The binder covers a face of the target built mainly from three helical stretches and the loops beside them. Greasy and aromatic side chains form its middle, while acidic, basic and amide groups lie around them, so a partner has to offer both nonpolar bulk and well-placed polar groups. The target is adenosylcobinamide kinase from Geovibrionaceae, possibly a single domain of it, and the binder is an 80-residue helical miniprotein. All structures here are predicted models, and how well each design binds is likewise estimated by computation from the modelled interface, not measured.

Target sequence: MITGGAGAGKTAHALTLAAEYGRKLYVATAESTDEEMQVKIDAHKAERDETYQTAEEPLEIHKAVNSADADVVIIDCLTFWVNNLMHYGKDYDEYFEKLMGSLKRSAKPVIIVTNEVGFGIIPWDKETRLYAKLLSKINKQLARSADNVIMMVSGLELRVK

Starting binder sequence: QFNADYAMMLASVVADAARQGMPNADEALATYREVRRLVRRYRRQERRRERRGGGADPALVARLERLQNKLRSFMFDYFV

Predicted starting complex, target first:
């Protein structure tokens, strides 16, 4: 699990860790909702080389974990994934359980990109607090189960576990 | 129907990011303020619907949906 603040180098570090594997599956959780977003998604995809396949999966990320055609899987990111679950009114505990179950059954390395939340000290409205609580919940579950937890600080790696 | 609670949550997350120094912070904060204003109007129209029938103005809903997409774009720039 790779976590940290925005612009800390989380995605770049995930790609660096994946570089030692042959076939890479990049699971993109950002949904294309208009042409502007699609242009940004396509530009981001173009920065990856031909060893990468991209799966655009805003919701069912657990299904992408067990791809037979990949030697490593990158999930980028849980921050957007939890936002998508809220947008579509999904059962959070069901989706978290599906993800955790798939990760336990996976025989291949999985690199998960997420964000740290709660560095702000001013409370948000009820829905914003729910979002922060949900993201913190899945981050805690992943951190407990992960073999490695890395926090990115200004492009530098801090190994938490 | 339009999820006003989700739209306000998304706007608040983007506004918090903008205050922490995201690119295009001024535009992100302006978008947050417009969404907040339009959501208040939308909620008033929905309360009127509960008393009188009808619904929120379709033009208002369409504008809120475009602003929500713009907020998701800011979120992409900041978190991805």
């Amino acid at each position: 699990m790779i976590t940290g603040g925005a612009g800390a180098g989380k995605t770049a570090h995930a790609l660096t860790l994946a570089a030692e594997y042959g076939r890479k599956l990049y699971v993109a959780t950002a949904e294309s909702t208009d042409e502007e977003m699609q242009v940004k998604i396509d530009a981001h995809k173009a920065e990856r080389d031909e060893t990468y396949q991209t799966a655009e999966e805003p919701l069912e990320i657990h299904k992408a974990v067990n791809s037979a055609d990949a030697d490593v899987v990158i999930i980028d990111c849980l921050t957007f994934w939890v936002n998508n679950l809220m947008h579509y009114g999904k059962d959070y505990d069901e989706y978290f359980e599906k993800l955790m179950g798939s990760l336990k059954r996976s025989a291949k390395p999985v690199i998960i990109v997420t964000n740290e939340v709660g560095f702000g000290i001013i409370p948000w409205d009820k829905e914003t607090r729910l979002y922060a609580k949900l993201l913190s919940k899945i981050n805690k579950q992943l951190a407990r189960s992960a073999d490695n937890v890395i926090m990115m600080v200004s492009g530098l790696e801090l190994r938490v576990k | 129907q339009f999820n006003a609670d989700y739209a306000m949550m998304l706007a608040s997350v983007v506004a918090d990011a903008a205050r922490q120094g995201m690119p295009n912070a001024d535009e992100a904060l302006a978008t947050y303020r417009e969404v907040r204003r339009l959501v208040r109007r939308y909620r008033r129209q929905e309360r009127r619907r509960e008393r009188r029938g009808g619904g929120a103005d379709p033009a208002l809903v369409a504008r809120l949906e475009r602003l929500q997409n713009k907020l998701r774009s800011f979120m992409f720039d900041y978190f991805v």

In the starting model, two binder helices make the contacts. On the first, Tyr6 hydrogen-bonds to the target's Asn83 and packs against Met86 and His87, while Met9 and Val13 reach Tyr131. On the third, Met75 and Phe76 cover the target's Phe80, and Phe76 also lies over Met37, Lys40, Ile41 and His44. Beside them, Asp77 forms a salt bridge with Lys40. This design is the first reference.

The first variant carries S73Q, on the third helix. Ser73 hydrogen-bonds to the target's Glu36 and Lys40. Computed binding stays level, and the reference is kept. Gln73 hydrogen-bonds to Asp34 instead and packs against Glu36 and Lys40, but elsewhere Gln68 and Arg72 lose hydrogen bonds to His87 and Asn83. These gains and losses may roughly cancel.

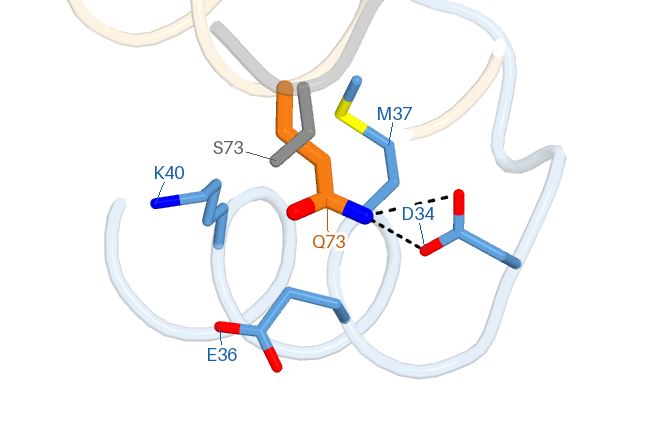
S73Q with the target's Asp34, Glu36, Met37 and Lys40; the old side chain is gray, the new one orange and the target's residues blue. Throughout, dashed lines are the polar contacts of just the one model drawn; a bond that most other predictions lack is treated as absent in the text.

The next variant is M75S. Met75 sits mid-interface on the third helix, against the target's Thr79, Phe80 and Asn83. Computed binding goes down, so the reference stands. Ser75 touches only Phe80, and the binder's Phe76 loses its own contact with that ring. A likely reason is that serine is too small and polar to replace methionine's nonpolar bulk.

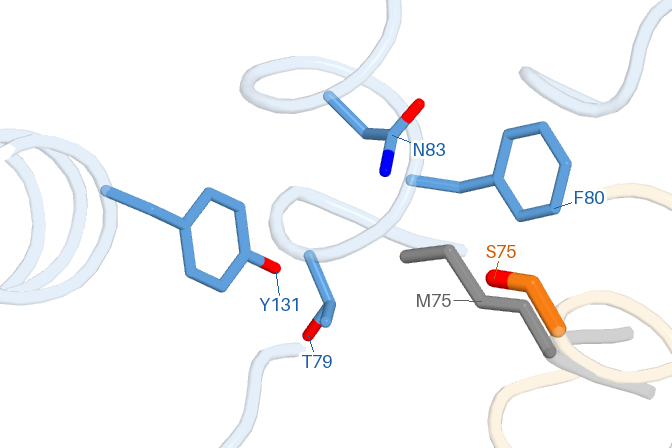
M75S beside the target's Thr79, Phe80, Asn83 and Tyr131.

F79M changes a residue near the end of the third helix, where Phe79 packs on the target's Thr79 and Asn115. Computed binding barely moves, and the swap is not carried forward. Met79 keeps the contact with Thr79 and gives up Asn115. Both side chains are large and nonpolar, which may be why the exchange costs little.

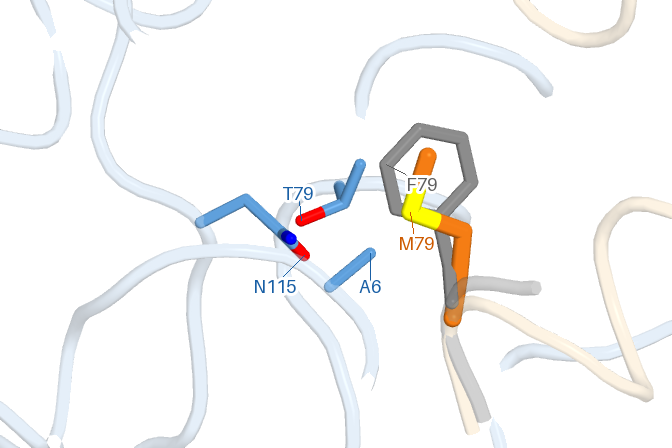
F79M near the target's Ala6, Thr79 and Asn115.

V13Y turns to the first helix, where Val13 packs on the target's Tyr131. The outcome is again a tie in computed binding, leaving the reference unchanged. Tyr13 still packs on Tyr131 and adds no other contact, while Asp5 moves away from Glu127. The added ring seems to find little new surface to cover.

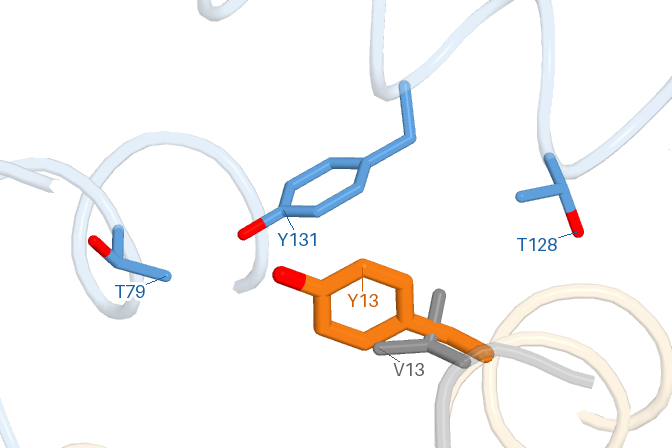
V13Y with the target's Thr79, Thr128 and Tyr131.

Two neighboring swaps on the third helix come together in the next variant, R72Y and S73R. Arg72 hydrogen-bonds to the target's Asn83 and Asn84, and Ser73 to Glu36 and Lys40. Computed binding goes up, and this double variant becomes the reference. The side chain of Tyr72 hydrogen-bonds to the backbone of Glu31 and packs on Thr33, Met37 and Phe80; Arg73 forms salt bridges with Asp34 and Glu36. An aromatic ring over nonpolar surface and a positive charge between two acids both look favorable, but the pair was tested as one, so the gain cannot be divided between them.

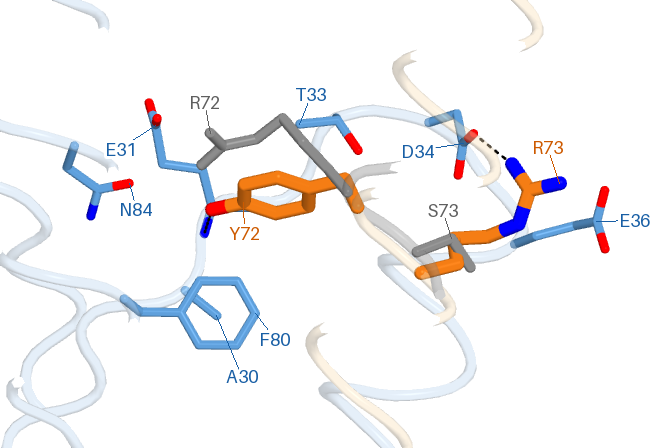
R72Y and S73R among the target's Ala30, Glu31, Thr33, Asp34, Glu36, Phe80 and Asn84.

The following variant joins Y72K to F76A. In the reference, Tyr72 holds the contacts just described, and Phe76 fills the space between the target's Ala30, Met37, Lys40, Ile41, His44 and Phe80. Computed binding falls sharply, and the reference stays. The model is too uncertain for any new contact to be read from it. Two aromatic rings leave at once, which probably strips much nonpolar cover from this area, though the share of each swap is unknown.

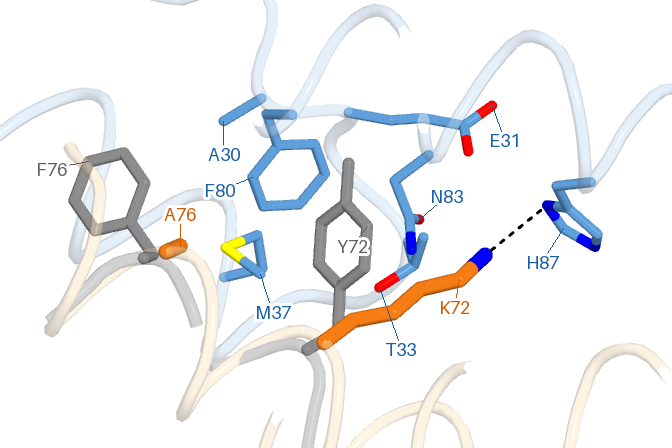
Y72K and F76A near the target's Ala30, Glu31, Thr33, Met37, Phe80, Asn83 and His87.

M75F returns to the methionine that packs on the target's Thr79, Phe80 and Asn83. Computed binding goes up, and Phe75 enters the reference. It keeps all three contacts and adds Tyr131. On the first helix, Asn3 now hydrogen-bonds to the backbone of His87, and the backbone of Ser12 to Thr128. The larger aromatic side chain probably suits a patch that already holds two target rings.

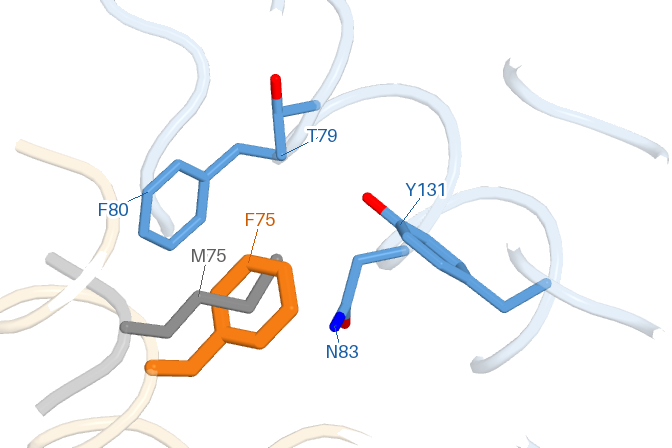
M75F with the target's Thr79, Phe80, Asn83 and Tyr131.

Y78F removes one hydroxyl group from a residue that packs on the target's Ala6. Computed binding is essentially unchanged, and Tyr78 is retained. Phe78 only grazes Ala6, and Phe79 loses Asn115. Since the hydroxyl made no recorded contact with the target, its loss would be expected to matter little.

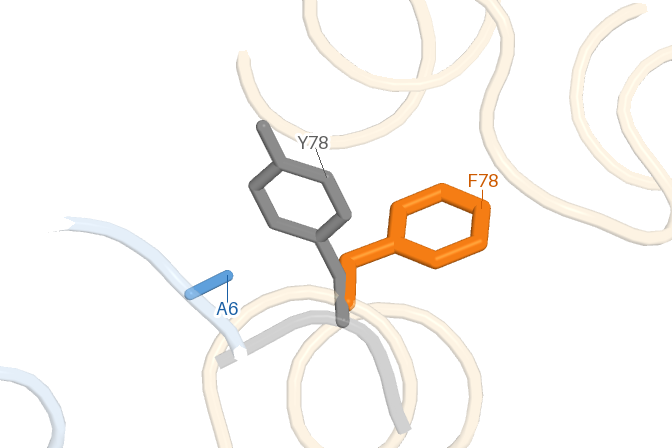
Y78F beside the target's Ala6.

V80S alters the binder's last residue, where Val80 packs on the target's His44 and Phe80. Computed binding goes up, and the swap is carried forward. Ser80 keeps Phe80 but loses His44, while Asn69 and Arg73 each drop a contact, with Thr33 and Asp34 respectively. No contact is gained, so the interface does not explain the improvement.

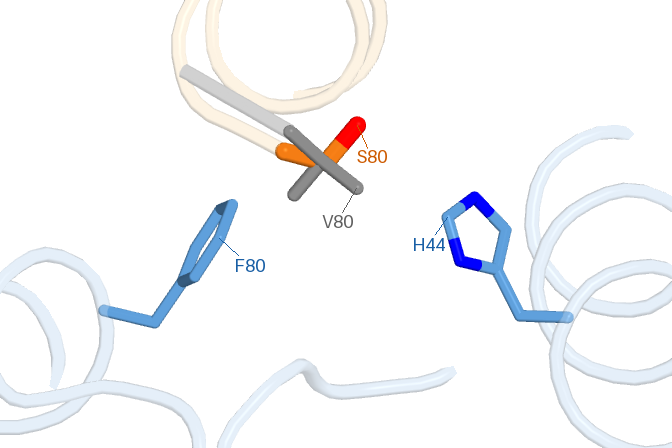
V80S with the target's His44 and Phe80.

The next variant pairs N3Q with Y72R. Asn3, ahead of the first helix, hydrogen-bonds to the backbone of the target's His87; Tyr72 bonds to the backbone of Glu31 and packs on Thr33, Met37 and Phe80. Computed binding goes down, and neither swap is kept. Gln3 has no steady partner. Arg72 gains a salt bridge with Glu31 and hydrogen bonds to Asn83, Asn84 and His87, yet gives up Met37 and Phe80. The new polar contacts may not repay the lost nonpolar ones, but the two swaps cannot be separated here.

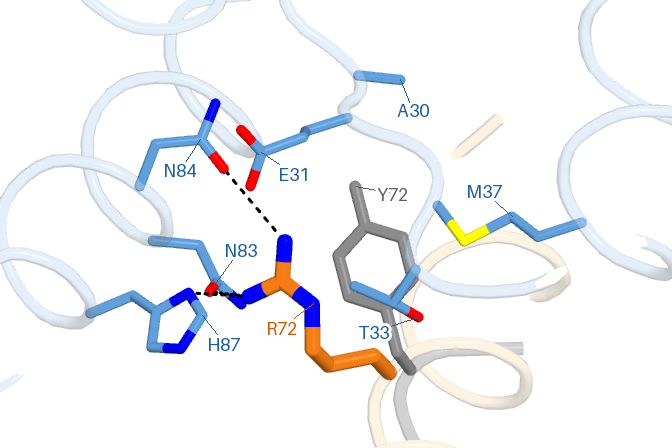
Y72R among the target's Ala30, Glu31, Thr33, Met37, Asn83, Asn84 and His87.

F76Y adds a hydroxyl to the ring that lies against the target's Ala30, Met37, Lys40, His44 and Phe80. Computed binding holds steady, and Phe76 remains in the reference. Tyr76 keeps every one of these contacts except His44. With the ring preserved, most of the packing survives, and the hydroxyl finds no recorded partner.

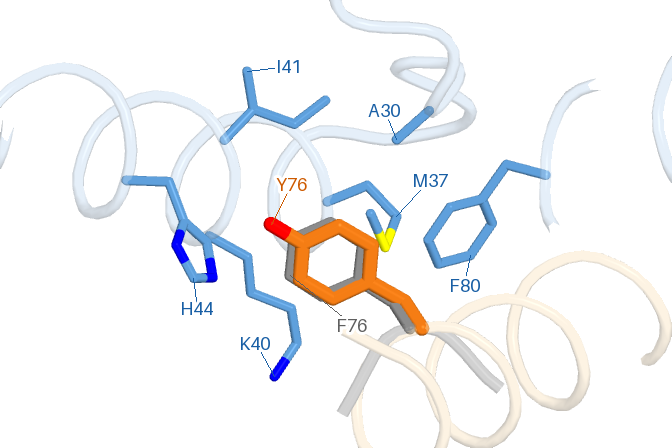
F76Y with the target's Ala30, Met37, Lys40, Ile41, His44 and Phe80.

Y72F makes the opposite change, taking the hydroxyl from Tyr72, whose side chain hydrogen-bonds to the backbone of the target's Glu31. Computed binding goes down, and the reference keeps its tyrosine. Phe72 still packs on Thr33, Met37 and Phe80, but its contacts with Glu31 are gone. The missing hydrogen bond is the likeliest cause, although Tyr32 also loses one to Asp125.

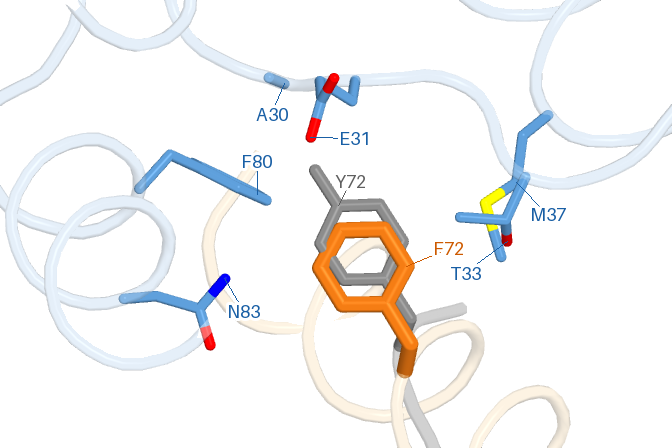
Y72F near the target's Ala30, Glu31, Thr33, Met37, Phe80 and Asn83.

Y6I falls on the first helix, where Tyr6 hydrogen-bonds to the target's Asn83 and packs on Asn83, Met86 and His87. Computed binding drops steeply, and the swap is rejected. Ile6 still reaches Met86 and His87 but has no contact with Asn83, and the hydrogen bonds of Asn3 and Ser12 disappear as well. Isoleucine offers neither an aromatic ring nor a polar group, a plausible reason for the loss.

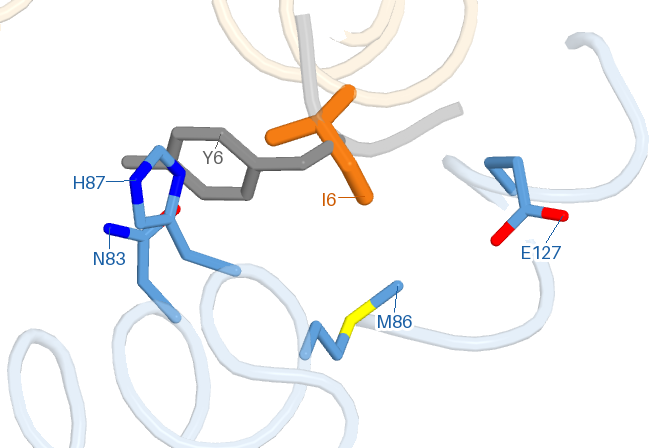
Y6I beside the target's Asn83, Met86, His87 and Glu127.

Y6Q and M9Y are made together, one helical turn apart. Tyr6 has the contacts just given, and Met9 packs on the target's Met86 and Tyr131. Computed binding again falls by a wide margin, and the reference is unchanged. Gln6 retains the hydrogen bond to Asn83 and the packing around it, while Tyr9 hydrogen-bonds to the backbone of Thr79 and touches Val82 and Asn83. The whole binder shifts, however, and Ser12 loses its bond to Thr128. The larger side chain at position 9 may force that movement, but neither swap can be blamed alone.

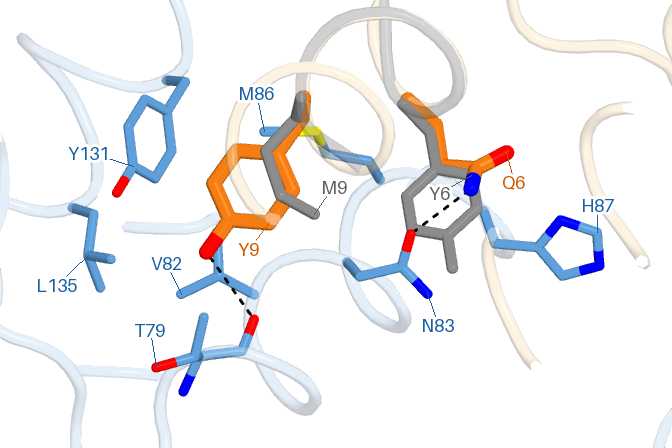
Y6Q and M9Y, with the old binder laid onto the new pose, near the target's Thr79, Val82, Asn83, Met86, His87, Tyr131 and Leu135.

M9V shortens the same methionine, which packs on the target's Met86 and Tyr131. Computed binding stays about where it was, and Met9 is kept. Val9 holds Met86 and exchanges Tyr131 for Glu127; nearby, Tyr32 loses its hydrogen bond to Asp125. A smaller nonpolar side chain seems to be enough here.

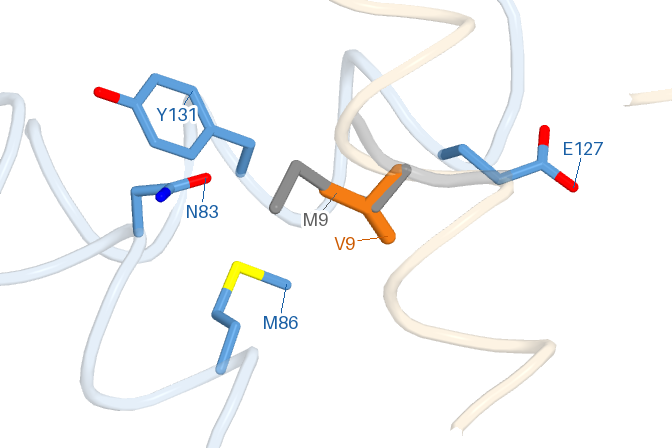
M9V with the target's Asn83, Met86, Glu127 and Tyr131.

The best design is therefore the reference carrying R72Y, S73R, M75F and V80S, and its computed binding is far above that of the start.

Final binder sequence: QFNADYAMMLASVVADAARQGMPNADEALATYREVRRLVRRYRRQERRRERRGGGADPALVARLERLQNKLYRFFFDYFS

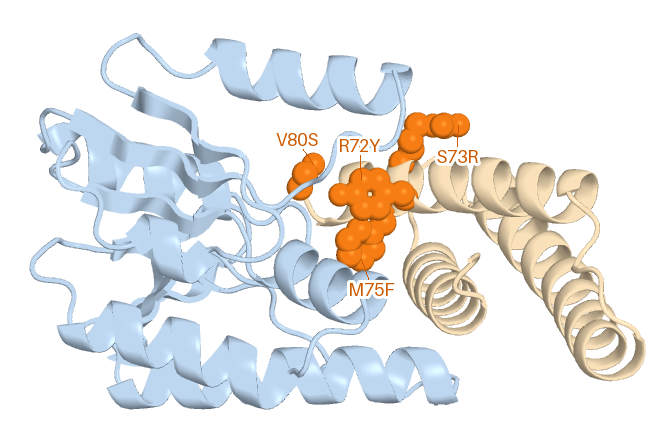
The whole final complex, with the target pale blue, the binder pale orange and the side chains that differ from the start shown as orange spheres.

Taken together, the predictions favor a binder that sets aromatic side chains against this face and gives them polar partners at the edges. Position 75 wants nonpolar bulk against the target's Phe80: phenylalanine is favored over methionine, and serine is disfavored. Position 72 wants tyrosine, whose ring covers Met37 and Phe80 while its hydroxyl bonds to the backbone of Glu31; phenylalanine does less well, and lysine and arginine fared poorly only alongside other swaps. Position 6 also favors tyrosine, near Asn83, Met86 and His87. Isoleucine is strongly disfavored there, while the case against glutamine is clouded by the change at position 9.

At position 76 either phenylalanine or tyrosine serves, and losing the ring is a risk, though alanine was tried only with a second swap. Arginine at 73 suits the acidic pair Asp34 and Glu36, but its own contribution was never isolated. Positions 9, 13, 78 and 79 tolerate the single swaps tried, all of which kept a largely nonpolar side chain. Serine is favored over valine at position 80, for reasons the contacts do not show. What to avoid, then, is a small polar residue at 75, an aliphatic one at 6, and the loss of the hydroxyl at 72.